Designing a minibinder against a Neoheterodontei galectin

The target was a galectin from Neoheterodontei, a member of a family of sugar-binding proteins. Its site spanned a strand surface carrying Arg58, Tyr62, Val77, Asp79, Arg81, Val92, Asn94, Arg155 and Glu157, bordered by loop residues including Pro33, Ser69, Glu70, Phe84 and Trp101. All structures and binding effects described here were computed, not measured.

Target sequence: MGTHRQRLYHSSTVLTHPTPTTMVKVIESPEVPFVHFMDTDWIQRIYIKGKAPAGGSRFTVYLQRGSESEPDEVAFVFDARFNFGECHKKIVTNHKREGNWGSEEDGDCPFPFEEEQDFKIKIVVEDDSFKVYVNGEKLLEYEQKLSMKTINCIRIENDVVLDQVKLK

Starting binder, 75 residues: VSAEELRRQKAELRAQVPSMTDEELEARIAELKRFEQEVGASFGLGSFSSVLSDAAIERYNRRRAAAASGEPPPQ

A model of the two together, with the target as the first chain:
Amino acid sequence: MGTHRQRLYHSSTVLTHPTPTTMVKVIESPEVPFVHFMDTDWIQRIYIKGKAPAGGSRFTVYLQRGSESEPDEVAFVFDARFNFGECHKKIVTNHKREGNWGSEEDGDCPFPFEEEQDFKIKIVVEDDSFKVYVNGEKLLEYEQKLSMKTINCIRIENDVVLDQVKLK
Amino acid sequence: VSAEELRRQKAELRAQVPSMTDEELEARIAELKRFEQEVGASFGLGSFSSVLSDAAIERYNRRRAAAASGEPPPQ
């Protein structure tokens, strides 16, 4: 059965000027652990809406090459530690290059998350940095020791419930 | 414990994950969470976060498969 395609052409109105395509990928109510391959050629912003449950220890966002739990390349990891060993309400960031973790950075930034409260994380990918905003406020900036262009996967895991992940 | 021995232990534990029963998997996840709290490290040689991650992913996959078939999820 052929489709009734284009018998009614309206194409005479078109200068074939391609409209610039703004790529957006939205994943609603994803489950955790969340593993998603992404085309980093166009991604400039990562939005994460979610909530940390009461009694949770930590949740983690990885921007990495491949989907493995022991990747060789991680451009950026964001670890929100409510209670984890001796850490209490600390944000820890790092990267991994050629199988080796860098030095952890635990800034003196205020911990922006509350248990059972909805949050919005925005990660802005710039040429030389990742800038992280939480609930509209700038939280930290992490220098890209490993280019975002070398990675293709986002993982989100541990003590978090997700409402939406948006790649823009 | 040497760096090489820690790497070997992590690789062995990760390799076991697919063959665990549902009960063994839940027990392993609980054990790894307790260990992780005691160590307080999520990066580097002393961290077993990758083993915990593999176990959590396997549990999630089993639960998703059970939901698709209409079976109750494993414990």

Mutations always refer to the binder. Each variant was made from the best design so far and compared with it.

The F43L, D54E, I57K variant probably bound far less strongly. The binder's loop residue Phe43 had nestled among target Val77, Val92, Asn94, Trp101 and Glu104, a pocket that leucine may fill poorly. In helix 3, Asp54 had hydrogen-bonded to target Ser69, and Ile57 had rested on target Pro33. The variant could not be placed reliably, so its own contacts were unknown.

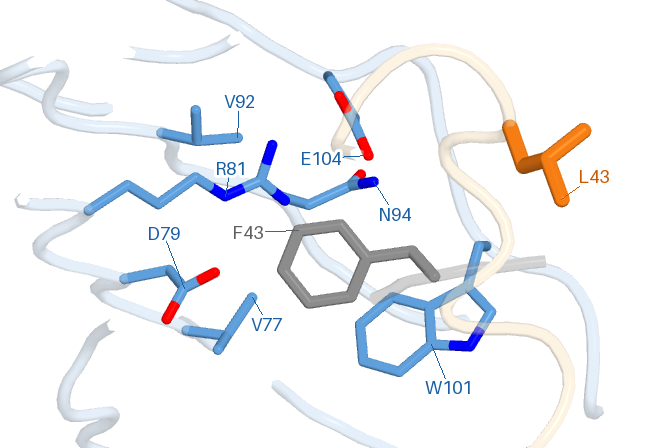
F43L on the earlier pose, near target Val77, Val92 and Trp101, with the old side chain gray, the new one orange and target residues blue. In every panel, a dashed line is a polar contact in that particular model; the text counts only contacts that most of the models share.

Carrying R14V, G40S and F43L, the binder was probably much weaker, and its position was again uncertain. Valine could not reproduce the hydrogen bond from Arg14 in helix 1 to target Ser69. Serine added bulk where the loop's Gly40 had grazed target Arg81, Phe84 and Gly85, and position 43 again lost its ring.

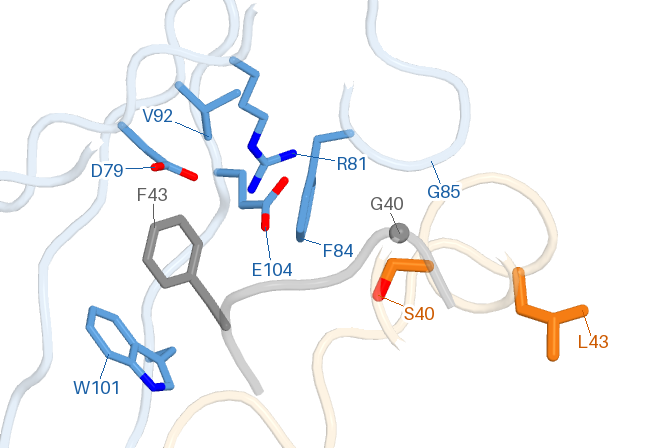
F43L and G40S on the earlier pose, near target Arg81, Phe84 and Trp101.

Together, E36D, Q37I and I57N were predicted to be highly unfavorable for binding, with no dependable pose. In helix 2, Glu36 had formed a salt bridge with target Arg58, which the shorter aspartate might not reach. Isoleucine lacked the amide through which Gln37 had bonded to target Ser57 and the Asn83 backbone, while Asn57 offered polarity to the nonpolar target Pro33.

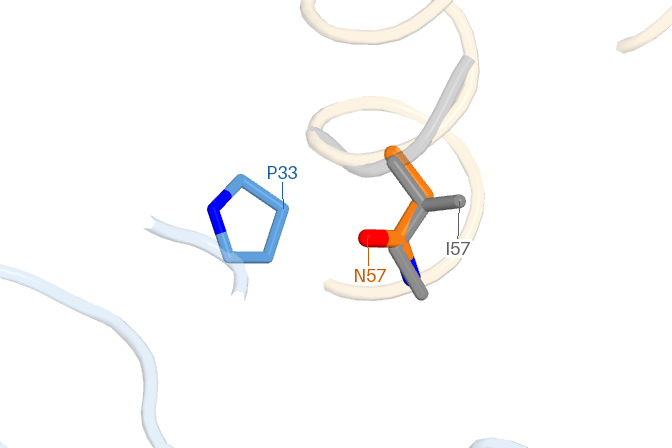
I57N on the earlier pose, beside target Pro33.

Model output for Q37H, G40D and S50L showed severely impaired binding and no settled placement. Ser50 in helix 3 had lain against target Ser69 and Glu70, hydrogen-bonding to both. Leucine removed its hydroxyl and may have crowded that loop, although the altered donor at 37 or the new charge at 40 could also have mattered.

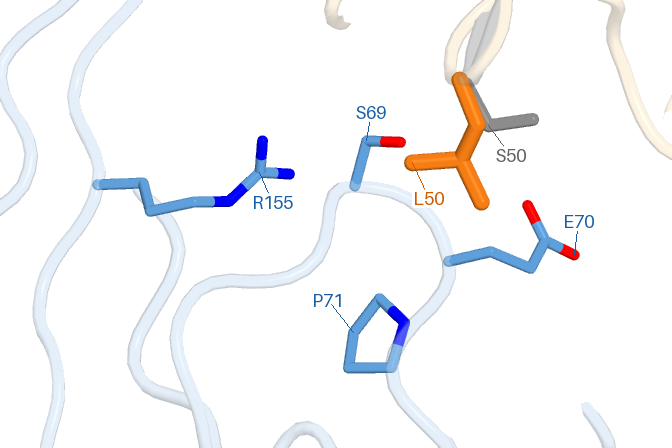
S50L on the earlier pose, near target Ser69, Glu70 and Pro71.

The sequence containing R14Y, S53V and A56L was predicted to bind more loosely, in an uncertain position. Valine could not make the hydrogen bonds from Ser53 in helix 3 to target Arg155 and Glu157. Position 14 also lost its charge, and leucine enlarged Ala56, which had only brushed target Pro33.

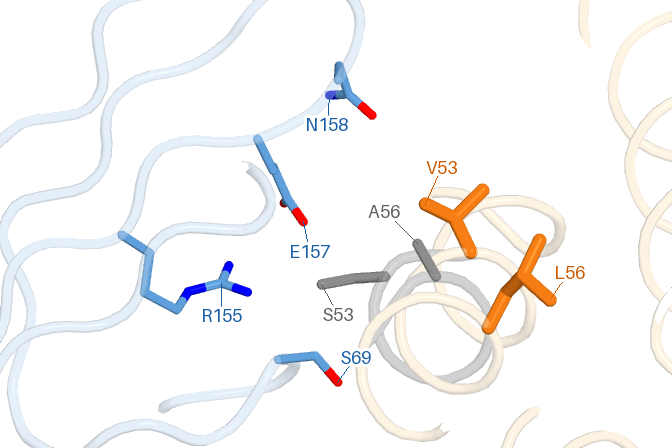
S53V and A56L on the earlier pose, near target Arg155, Glu157 and Asn158.

As for the R14A, S42A, S50A variant, it was expected to bind worse. It adopted a different pose, in which none of the three alanines kept a stable contact. Ser42 in the binder's loop had hydrogen-bonded to target Asp79 and Arg81 and touched Phe84. Removing three polar side chains at once may have left too little to hold the original orientation.

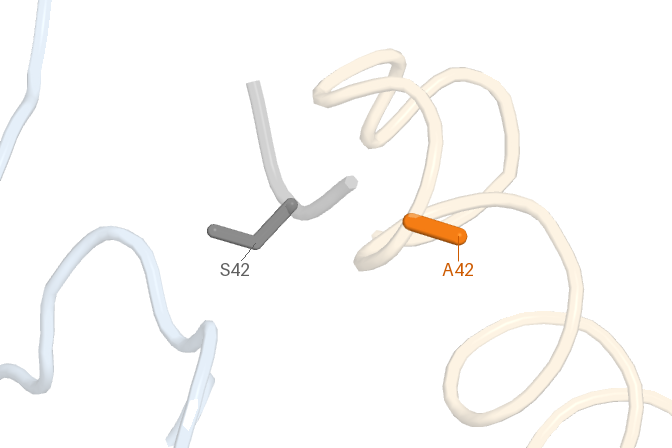
S42A with the old binder laid onto the new pose, where no target residue is near enough to draw.

The S49R, S53D, I57Q variant probably bound much less strongly and could not be positioned with confidence. Ser49 in helix 3 had hydrogen-bonded to target Arg58, so an arginine there risked repulsion. Asp53 likewise brought a negative charge toward target Glu157, and position 57 again turned polar.

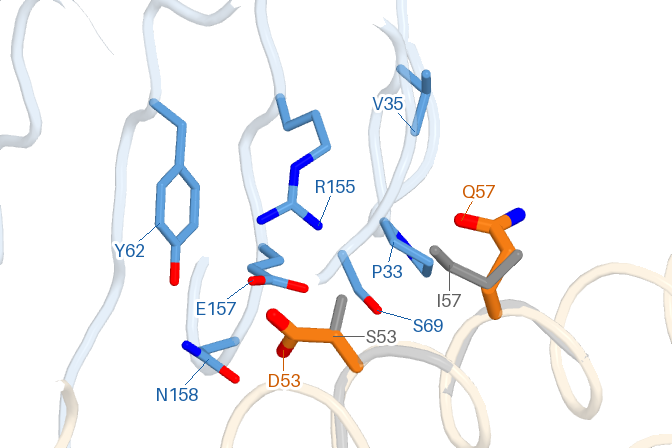
S53D and I57Q on the earlier pose, near target Pro33, Arg155 and Glu157.

With F43E, S50G and Y60F, the binder was probably far weaker, and no reliable pose emerged. Glu43 would have buried a charge near target valines and Glu104. Gly50 lost a hydroxyl and may have loosened helix 3, while Phe60 kept the ring that had leaned on target Glu31 and Pro33.

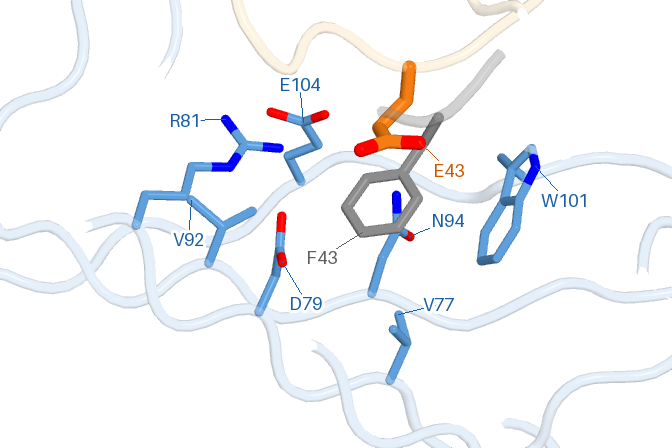
F43E on the earlier pose, near target Val92, Trp101 and Glu104.

S42Q, S50Q and A56Q were computed to be very unfavorable as a set, leaving the placement unresolved. Glutamine can hydrogen-bond, but it is much longer than serine or alanine and may not have fitted so close to the target.

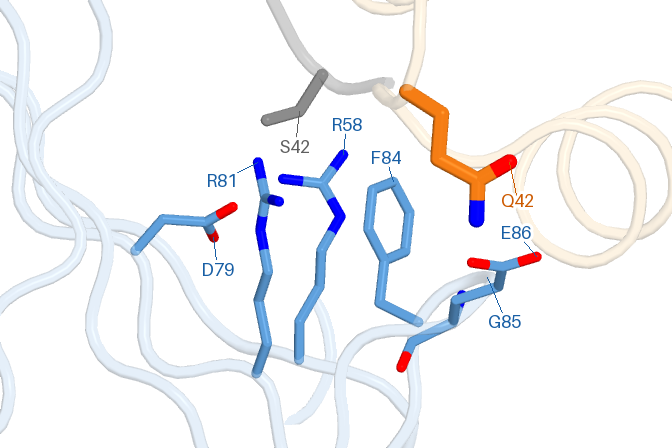
S42Q on the earlier pose, near target Asp79, Arg81 and Phe84.

For E36V, S42Y and S53Q, the model indicated greatly impaired binding, without a trustworthy pose. Valine removed the charge that had paired with target Arg58. Tyrosine and glutamine replaced two small hydrogen-bonding serines with side chains that may have been too large.

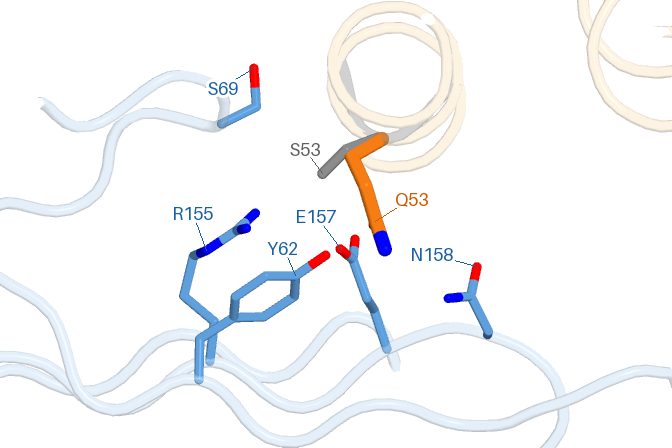
S53Q on the earlier pose, near target Tyr62, Arg155 and Glu157.

The sequence containing R14L, F43L and I57L was predicted to bind far more loosely, and its position stayed unclear. Leu57 preserved nonpolar character beside target Pro33, so the loss of polarity at 14 and of the ring at 43 were likelier causes. None of the variants so far was kept.

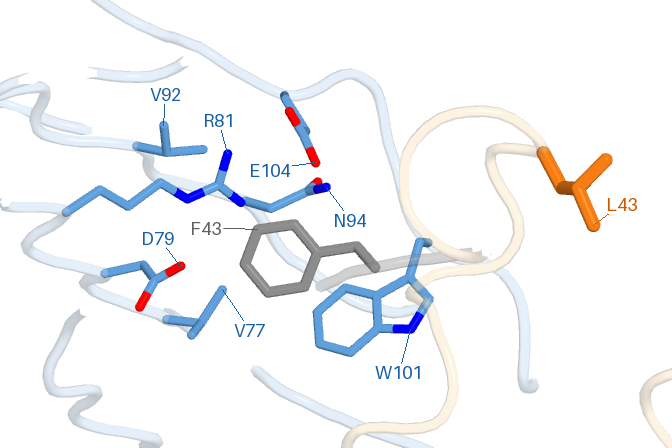
F43L on the earlier pose, near target Val77, Asn94 and Trp101.

The S42P, F43W, I57L variant was expected to bind better, and it became the best design so far. Trp43 kept the pocket contacts of phenylalanine, reached target Asp79 and added a hydrogen bond to target Tyr62, plausibly through its indole NH. Pro42 gave up serine's hydrogen bonds but sat against target Arg58, Arg81 and Phe84, and may have stiffened the loop. Leu57 still touched target Pro33. Elsewhere, binder Lys10 gained a salt bridge to target Glu70, and binder Ser53 lost its bond to target Arg155. All three mutations were carried forward, although their separate contributions were unknown.

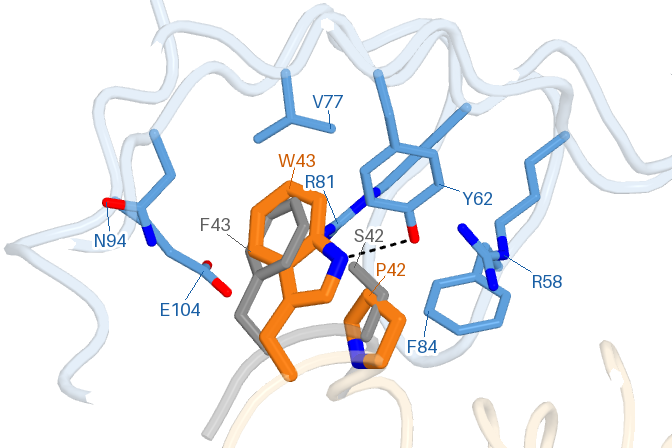
F43W and S42P, near target Arg58, Tyr62, Arg81 and Phe84.

The E36D, W43H, S49Y variant probably bound far less strongly than this new design, with no convincing pose. Histidine is smaller and more polar than tryptophan and may have underfilled the pocket. Asp36 again shortened the partner of target Arg58, and tyrosine added bulk where Ser49 now only skimmed that arginine.

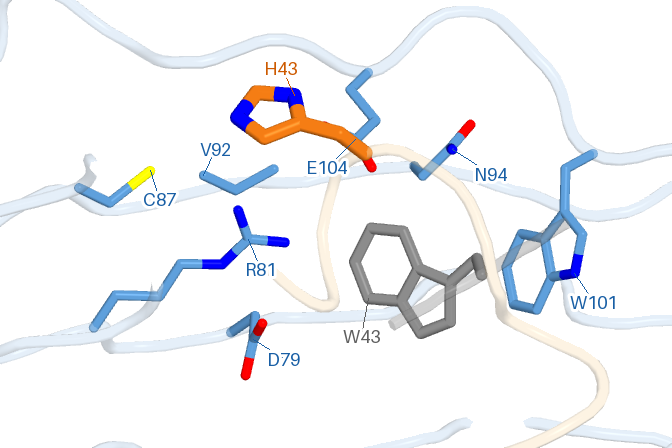
W43H on the earlier pose, near target Val92, Asn94 and Trp101.

Carrying S50Q, A56K and L57R, the binder was probably much weaker and could not be placed securely. Two long, charged side chains now faced target Pro33, which offered them no opposite charge. Gln50 may again have been too long beside target Ser69 and Glu70.

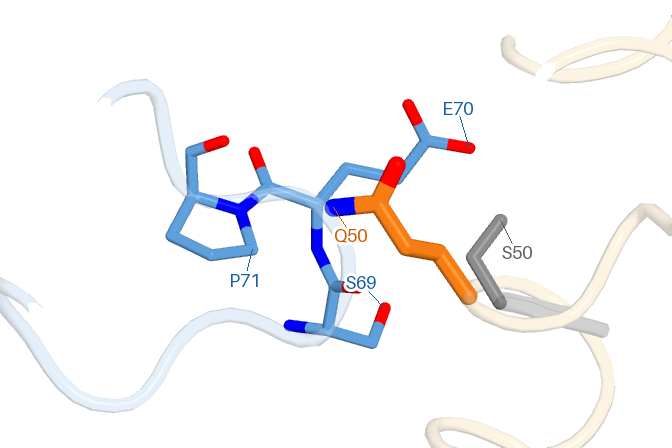
S50Q on the earlier pose, near target Ser69, Glu70 and Pro71.

The combination of E36D, G44N and L57Y was predicted to be strongly unfavorable, leaving the pose in doubt. Besides the shortened acid at 36, it put a bulky ring against target Pro33. It also added a side chain at the loop's Gly44, which had lightly touched target Trp101.

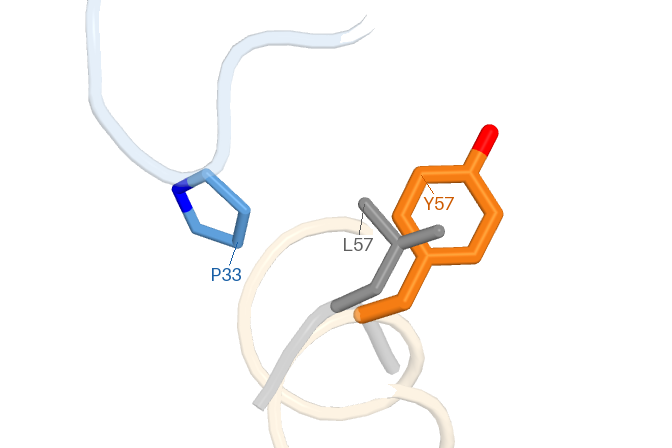
L57Y on the earlier pose, beside target Pro33.

Model output for R14Q, Q37P and S49R pointed to sharply impaired binding and an unreliable placement. Arg14 had by now formed a salt bridge with target Glu68, which neutral glutamine could not replace. Gln37 had contacted target Ser57 and Phe84 and bonded backbone to backbone with Gly85, an arrangement proline could distort. Arg49 again risked repelling target Arg58.

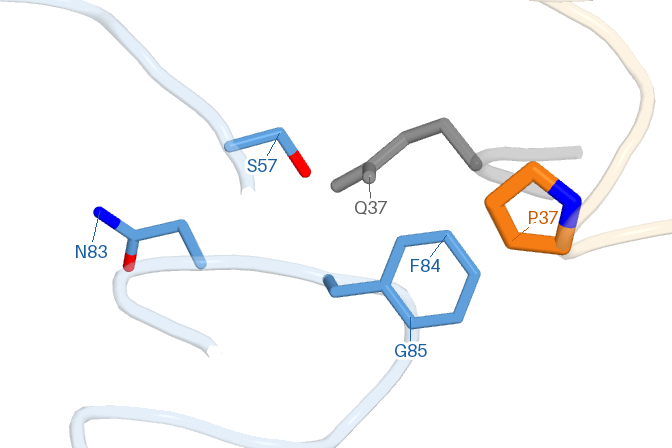
Q37P on the earlier pose, near target Ser57, Phe84 and Gly85.

The sequence containing A11E, G44E and L45P was predicted to bind more tightly, and all three mutations were kept. Neither Glu11 in helix 1 nor the loop's Glu44 and Pro45 made a lasting target contact, so their contacts did not explain the gain. A change in loop shape was one possibility. Elsewhere, binder Arg14 and Lys33 gained salt bridges to target Glu70 and Asp159, respectively. Binder Gln37 traded its hydrogen bond to target Ser57 for simple contact and left target Phe84.

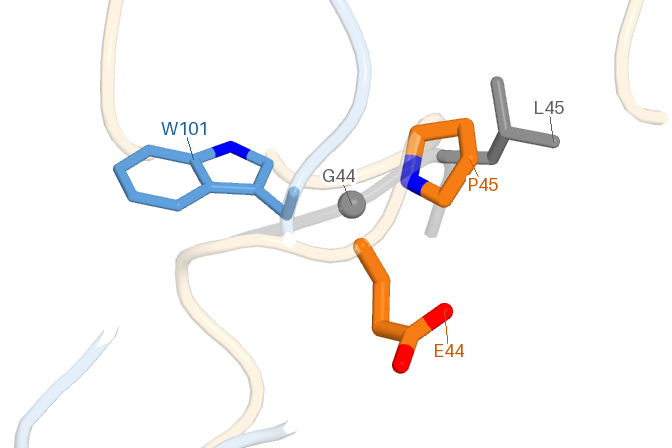
G44E and L45P, near target Trp101.

This last variant was the best overall, with a confidently modelled interface and far better predicted binding than the start. It carried A11E, S42P, F43W, G44E, L45P and I57L.

Final sequence: VSAEELRRQKEELRAQVPSMTDEELEARIAELKRFEQEVGAPWEPGSFSSVLSDAALERYNRRRAAAASGEPPPQ

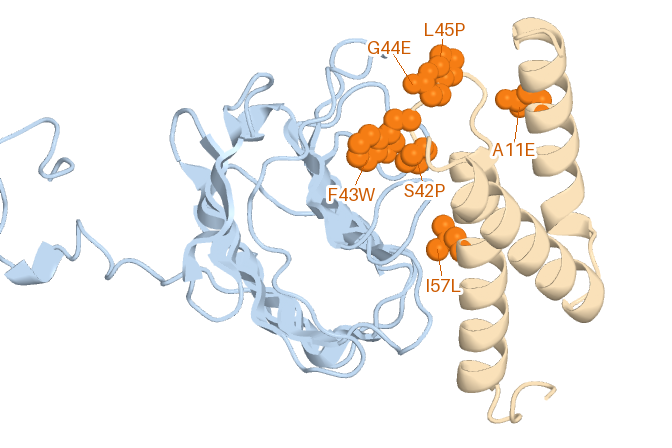
The final complex, with the target pale blue, the binder pale orange and side chains that differ from the start as orange spheres.

The predictions favored a large aromatic residue at binder position 43, with tryptophan filling the pocket by target Trp101 and bonding to Tyr62, next to a compact proline at 42. They favored positive charges at binder positions 10 and 14 for target Glu70 and at 33 for target Asp159. Binder Glu36 supplied a long acidic partner for target Arg58, with Gln37 against target Ser57 and Gly85. Along helix 3, the favored pattern was small polar residues at 50, 53 and 54 for target Ser69, Glu70 and Glu157, followed by Ala56 and an aliphatic residue at 57 on target Pro33, and Tyr60 on target Glu31.

The predictions argued against smaller or charged residues at 43, a shortened or missing acid at 36, and loss of charge at 14. They also disfavored bulk at 42, 49, 50, 53 or 56, and polar or aromatic residues at 57. Because every variant changed three positions, these preferences remained inferences from combinations.